# Antibody variants against a fungal inhibitor I9 domain

The target is an inhibitor I9 domain-containing protein from Marasmiineae, possibly just one domain of it. Its site combines a polar stretch rich in acidic residues with a hydrophobic patch formed by strands and a loop.

Target sequence: MASKYIVMFKDNVSEDQIKEYAAQVNSGGGEVTQIYGLIPGFAAKITDDQLQQFQSLQGDIVASIEPDQIVTTQ

Starting antibody Fv: VH: QVQLVQSGAEVKKPGASVKVSCKASGYTFTDRSMNWVRQAPRQGLEWMGMINFDSGYTRYAQKFKDRVTMTRDTSTSTVYMELSSLRSEDTAVYYCARNSDDSVALAIAYWGQGTLVTVSS VL: DIVMTQTPLSLSVTPGQPASISCRSSESVFEINGRIMLYWYLHKPGQPPQLLIYLASNRASGVPDRFSGSGSGTDFTLKISRVEAEDVGVYYCMQRDDTSDTFGGGTKVEIK

Predicted structure:
Amino acid sequence: MASKYIVMFKDNVSEDQIKEYAAQVNSGGGEVTQIYGLIPGFAAKITDDQLQQFQSLQGDIVASIEPDQIVTTQ
Amino acid sequence: QVQLVQSGAEVKKPGASVKVSCKASGYTFTDRSMNWVRQAPRQGLEWMGMINFDSGYTRYAQKFKDRVTMTRDTSTSTVYMELSSLRSEDTAVYYCARNSDDSVALAIAYWGQGTLVTVSS
Amino acid sequence: DIVMTQTPLSLSVTPGQPASISCRSSESVFEINGRIMLYWYLHKPGQPPQLLIYLASNRASGVPDRFSGSGSGTDFTLKISRVEAEDVGVYYCMQRDDTSDTFGGGTKVEIK
């Protein structure tokens, strides 16, 4: 079952690398809904296995992984 | 401590190019994106674009994309901004400005001292 | 392109009195999970710009608590609860979206 997340990368991760991870999401049963430009990251529906994969990269190339249900205003 | 030291002031003729350098220094320096921001006399701040220091990837403001080139030299920790086909309205102070270490804040946090470029006939 | 409009253009304040600066955008400022990509900078004479507020309401390190930011959507405010002599300069809001950064036109703060 895929759930919505925001995956944010560290600033030194290239747009091409981000697109490669987005393609892996799409091919692995998830669905990328938006790739950010100047902001290194994407919004996607990801499987539990994909979530664990990104969690293993946290602290390395992944800056944060957040559920995409947080209120959009302060 | 992060320091950004820019090259000295320049005087150019219309139609020429200028290349401004920005040397970064500091122990434990983490490679981050560098922005270029300018301020013309009696005007506000204007973002020109950015370069990712590690990958060399660039993104330019639409206004400048046909005239600006940003490059870097990883061996000297230096970024460069070259603006071509200069006009008198390009007279400005040009700043390099680095993104913060906090990837979530995504703020421009560290600024160079500025470089005055004067374009006059 | 998004336009950032600041009011007032200048502000003359008696020391110790409050100041309020407005920043309005032509489109909703980009937001990710409640993080509003809106920033405030102070440009003091003879110095490069310095970051005051990030993500609309968070003070940068070393910024006194008399500075506060607020707002959402298209309307943002920087408040200085008691203006001091070192607060003189030009204040800029800035937005960051997925294509570019955009500064407001600036608000000059002076001491009466």

Every structure and binding outcome here comes from computational prediction, not measurement. HC and LC mark the antibody's heavy and light chains, and residues without a chain label belong to the target. Numbering is sequential along each chain. Each mutant is compared with its parent, the best design so far.

## HC CDR2 and the polar stretch

Q: HC Y57 packs against E15 and hydrogen-bonds to it. How does the HC Y57→D mutant bind compared with the parent?

A: It is predicted to bind more tightly and becomes the parent. The aspartate hydrogen-bonds to the E15 backbone, and HC S55 now rests on S14. These gains may outweigh bringing two negative charges together.

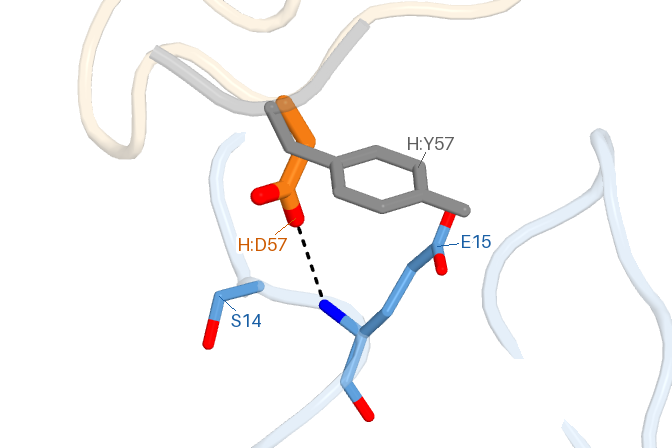
HC Y57→D beside S14 and E15, with the old side chain gray, the new one orange and target residues blue. Dashes in these pictures mark polar contacts in a single prediction; the text goes by what most predictions agree on, which may be fewer bonds.

Q: HC D54 only grazes N12. Would HC D54→Y make binding weaker or stronger?

A: Probably neither, by prediction, so the parent stays. Tyrosine lies against N12, but covering this polar residue apparently earns little.

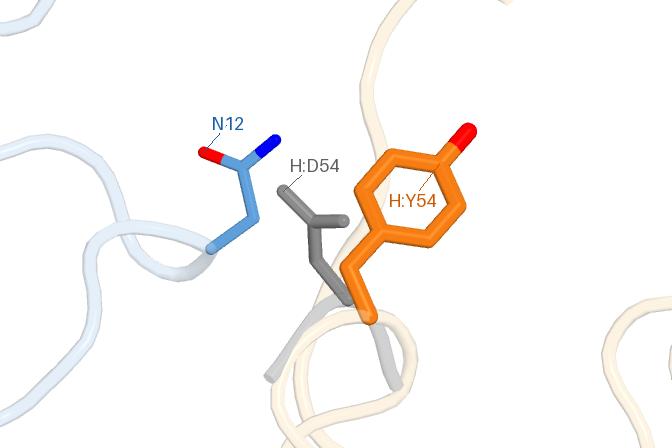
HC D54→Y beside N12.

Q: Is the antibody a worse binder after HC D54→G removes that same side chain near N12?

A: No, modelled binding is about the same, and the parent stays. Glycine makes no lasting contact, while HC D31 gains a hydrogen bond to N12. The replaced aspartate seems dispensable in this parent.

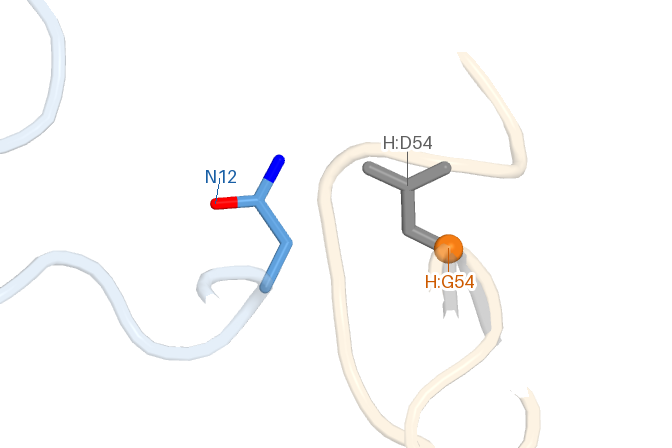
HC D54→G beside N12.

## LC CDR1 and the HC loops around D11

Q: LC I32 sits against I6, Y36 and I39. Would LC I32→Y bind better or worse?

A: Neither, in the prediction, and the parent is kept. Tyrosine retains I6 and reaches M8 but leaves Y36 and I39, while HC L106 gains contact with P40. The exchange looks even.

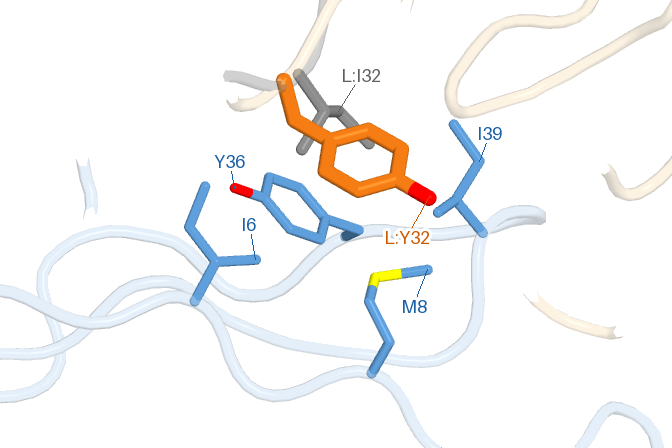
LC I32→Y among I6, M8, Y36 and I39.

Q: LC I36 has no stable contact with the target. Would LC I36→S disrupt binding?

A: No, computed binding looks undisturbed, and the parent stays. Serine does not engage the target either, which probably explains the tolerance.

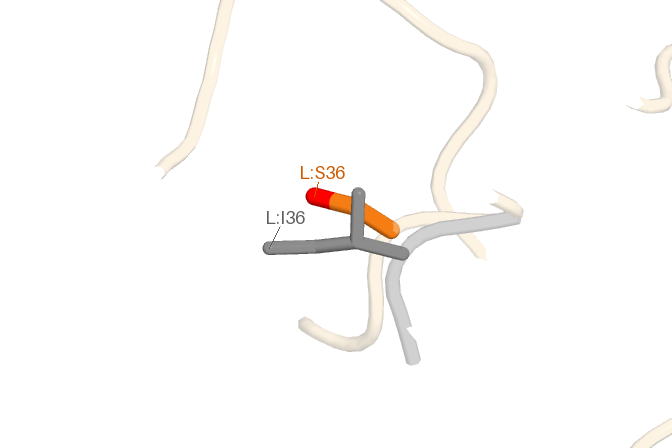
LC I36→S, with no target residue near enough to draw.

Q: HC R32 brushes D11, HC N99 hydrogen-bonds to it, and LC I32 touches I6, Y36 and I39. Would HC R32→K + HC N99→S + LC I32→M improve on the parent?

A: No, it is a predicted lateral change and is not kept. Lysine still brushes D11, serine preserves the hydrogen bond, and methionine adds M8 to the isoleucine's contacts. HC D54 also settles against N12, and HC V104 against M8. Each replacement plausibly does its predecessor's job.

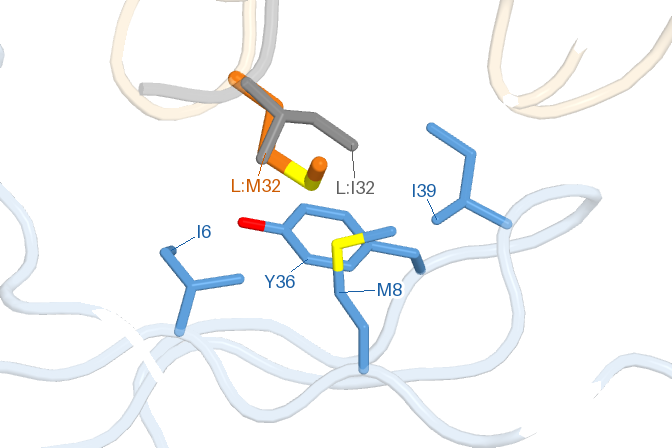
LC I32→M among I6, M8, Y36 and I39.

Q: HC S33 hydrogen-bonds to D11 through both backbone and side chain. How does HC S33→N compare with the parent?

A: It is expected to bind much as the parent does and is set aside. Asparagine presses against D11 and bonds to its backbone, apparently an equivalent hold.

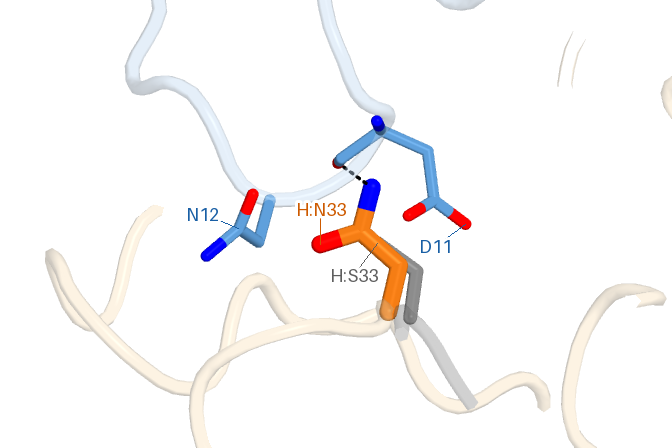
HC S33→N beside D11 and N12.

Q: HC I108 makes no consistent target contact. Would HC I108→F weaken or strengthen binding?

A: Probably neither: predicted binding is roughly equal, and the parent stays. Phenylalanine also stays off the target. Elsewhere, HC S33 bonds to the D11 backbone, HC V104 meets M8 and HC L106 meets P40, while LC D98 leaves Y36. These shifts seem to have little net value.

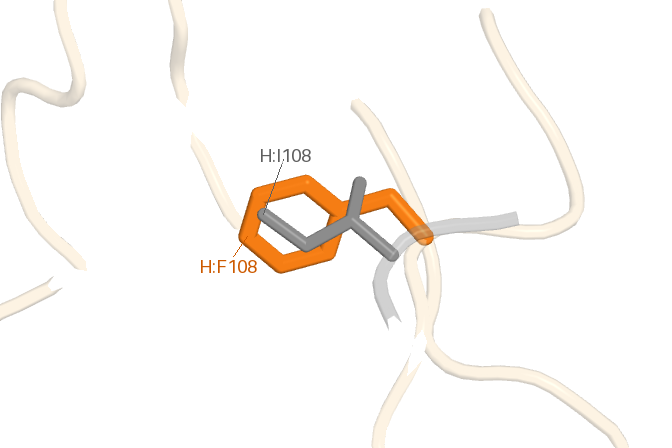
HC I108→F, with no target residue near enough to draw.

Q: Is the antibody a worse binder after LC I32→L reshapes the side chain touching I6, Y36 and I39?

A: No, it is modelled as about the same, so the parent remains. Leucine trades I39 for M8, and HC D57 gains packing against E15. The patch appears to accept several hydrophobic shapes.

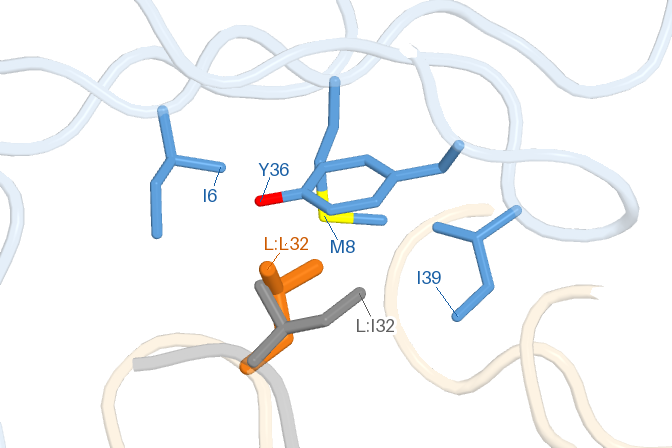
LC I32→L among I6, M8, Y36 and I39.

## Around the target's L38 loop and N12

Q: LC D101 lies at the edge of L38. Would LC D101→V bind better or worse?

A: Better, by prediction, and it becomes the parent. Valine still only grazes L38. LC D98 gains a hydrogen bond to the G37 backbone and HC S103 to the D11 backbone, while LC M37 loses I39. Removing a charge beside a hydrophobic residue may lower the cost of excluding water.

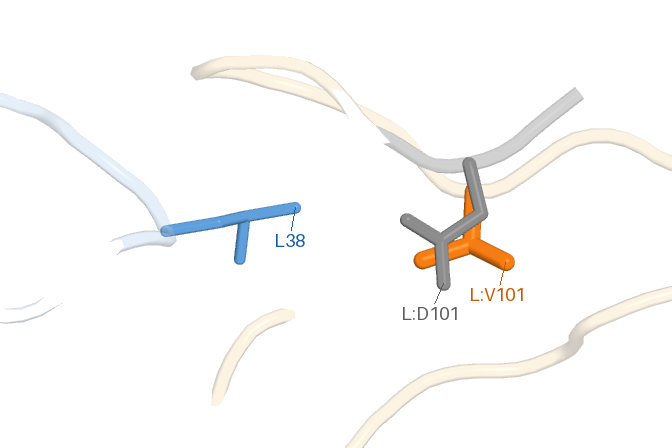
LC D101→V beside L38.

Q: The HC T30 backbone hydrogen-bonds to N12. Would HC T30→H disrupt binding?

A: No, it enhances predicted binding and is carried forward. Histidine scarcely reaches N12, but HC D54 now packs against that residue and bonds to it. HC R32 gains packing on D11 as HC N99 loses it. The benefit may come indirectly, from neighbouring loops resettling.

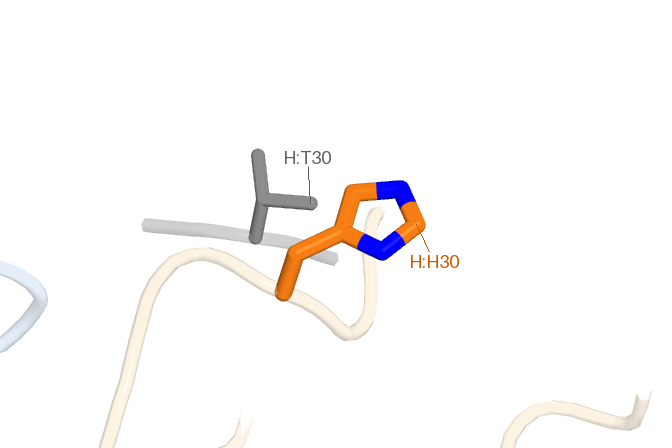
HC T30→H, with no target residue near enough to draw.

Q: LC M37 no longer holds a target contact. Would switching to LC M37→Y improve the antibody?

A: Yes, it is a computed improvement and the new parent. Tyrosine reaches I39, HC M50 gains contact with L38, and HC L106 with D11 and P40. The larger, rigid ring probably fills space beside the hydrophobic loop.

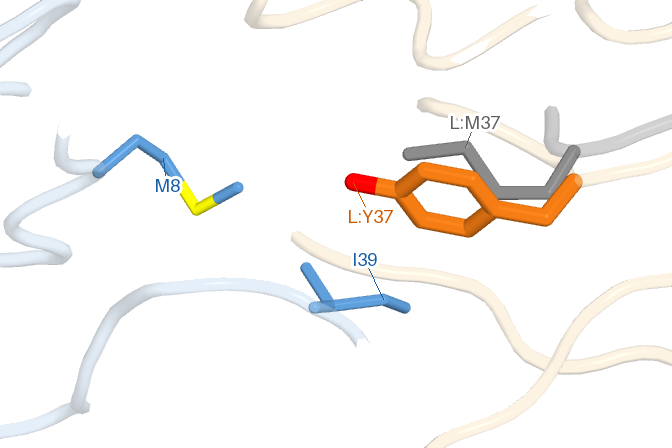
LC M37→Y beside M8 and I39.

## Both sides of the site together

Q: HC R32 rests on D11, HC D54 packs against and bonds to N12, and LC T99 skims L38. How does HC R32→Y + HC D54→N + LC T99→D compare with the parent?

A: Predicted binding is about level, so the parent stays. Tyrosine only brushes D11, and HC L106 loses that contact. Asparagine stays against N12, bonding to its backbone, and aspartate still skims L38. Small effects could be cancelling.

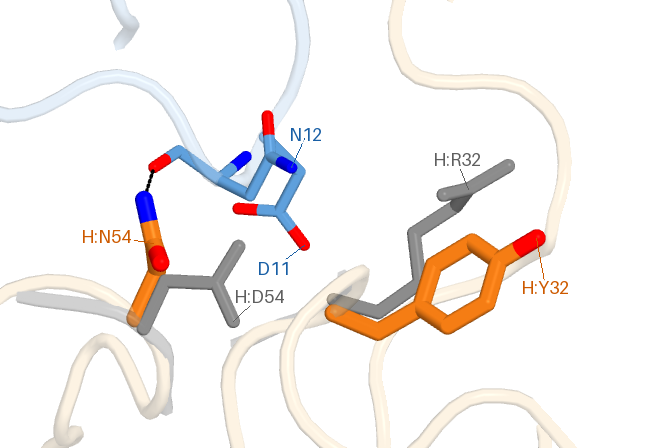
HC R32→Y + HC D54→N beside D11 and N12.

Q: HC D31 rests on N12, HC D57 bonds to the E15 backbone, and LC D98 touches Y36 while bonding backbone to backbone with L38. Would HC D31→E + HC D57→E + LC D98→K bind better or worse?

A: Better in the model, and all three are carried forward. HC E31 only grazes D11 and N12. HC E57 packs against S14 and E15 and bonds to the E15 and D16 backbones, despite their like charges. LC K98 keeps the old contacts, and LC R96 gains I39. Meanwhile HC N52 loses a bond to the V13 backbone, and HC D54 and HC S55 lose packing on N12 and S14, respectively.

The longer HC E57 may better reach the exposed backbone amides where the target's helix begins, and lysine may suit an acidic target. No replacement can be credited alone.

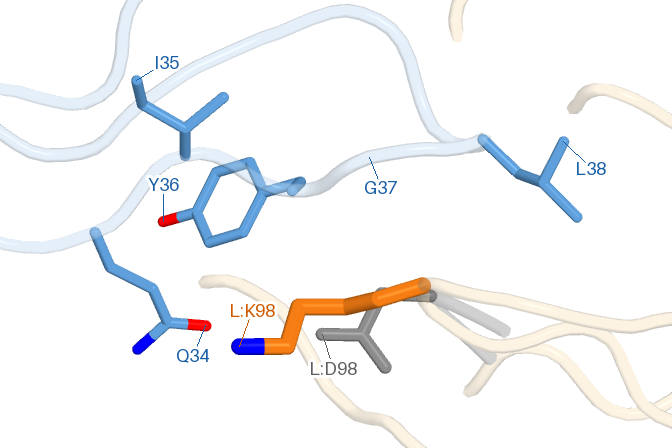
LC D98→K beside Q34, I35, Y36, G37 and L38.

Q: HC E31 grazes D11 and N12, LC R96 touches I39, and LC K98 holds Y36 and the L38 backbone. Would HC E31→T + LC R96→Y + LC K98→F make a worse binder?

A: Yes, it is predicted to bind worse, and the parent stays. Threonine skims N12, tyrosine covers L38 and I39, and phenylalanine adds G37 to the lysine's contacts. However, LC F30 loses Y36 and HC L106 loses D11. The rings may displace existing packing, or the lost positive charges may matter, but these effects cannot be separated.

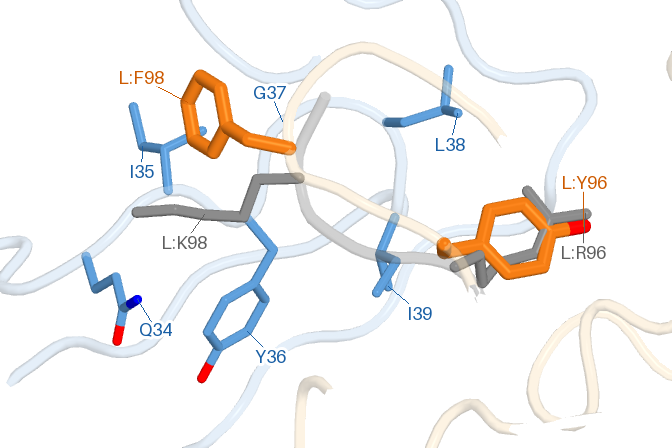
LC R96→Y + LC K98→F beside Q34, I35, Y36, G37, L38 and I39.

Q: HC E57 engages S14, E15 and D16, HC N99 bonds to D11, and LC I32 touches I6, Y36 and I39. Would HC E57→H + HC N99→K + LC I32→W bind better or worse?

A: Far worse, by prediction, and it is not kept. No reliable arrangement of the complex emerges, so contacts cannot explain the result. Lost backbone bonds and crowding by the larger side chains are only possibilities.

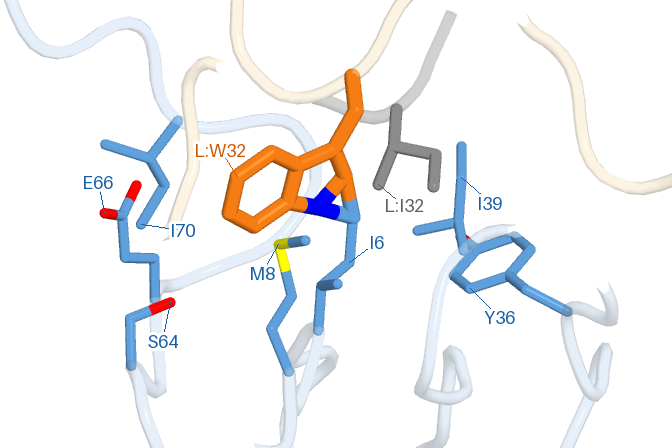
LC I32→W with I6, M8, Y36, I39, S64, E66 and I70.

## The whole interface

The best design carries HC T30→H + HC D31→E + HC Y57→E + LC M37→Y + LC D98→K + LC D101→V. It is predicted to bind far better than the start, with a confidently modelled interface.

Final sequence: VH: QVQLVQSGAEVKKPGASVKVSCKASGYTFHERSMNWVRQAPRQGLEWMGMINFDSGETRYAQKFKDRVTMTRDTSTSTVYMELSSLRSEDTAVYYCARNSDDSVALAIAYWGQGTLVTVSS VL: DIVMTQTPLSLSVTPGQPASISCRSSESVFEINGRIYLYWYLHKPGQPPQLLIYLASNRASGVPDRFSGSGSGTDFTLKISRVEAEDVGVYYCMQRDKTSVTFGGGTKVEIK

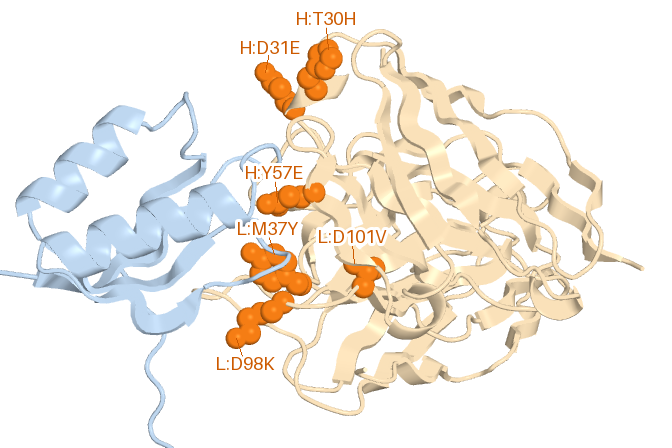
The final complex, with the target pale blue, the antibody pale orange and side chains that differ from the start as orange spheres.

On the polar side, the predictions favor compact hydrogen-bonding residues at HC 33 and HC 99, facing D11. They also favor a carboxylate at HC 57 that reaches the backbone around E15, whose side chain pairs with HC R59.

On the hydrophobic side, they favor tyrosine at LC 37 against I39, and valine over aspartate at LC 101. HC W47, HC M50, HC L106, LC F30 and a hydrophobic residue at LC 32 cover the patch, while LC N33 and LC R35 hold E66 and the LC 98 backbone bonds to L38. Histidine at HC 30 appears to help indirectly.

Extra contact alone does not reliably improve predicted binding. The combinations to avoid include paired aromatics at LC 96 and LC 98, or bulkier residues at HC 99 and LC 32 together with loss of the HC 57 carboxylate, though no single replacement in either mutant can be blamed.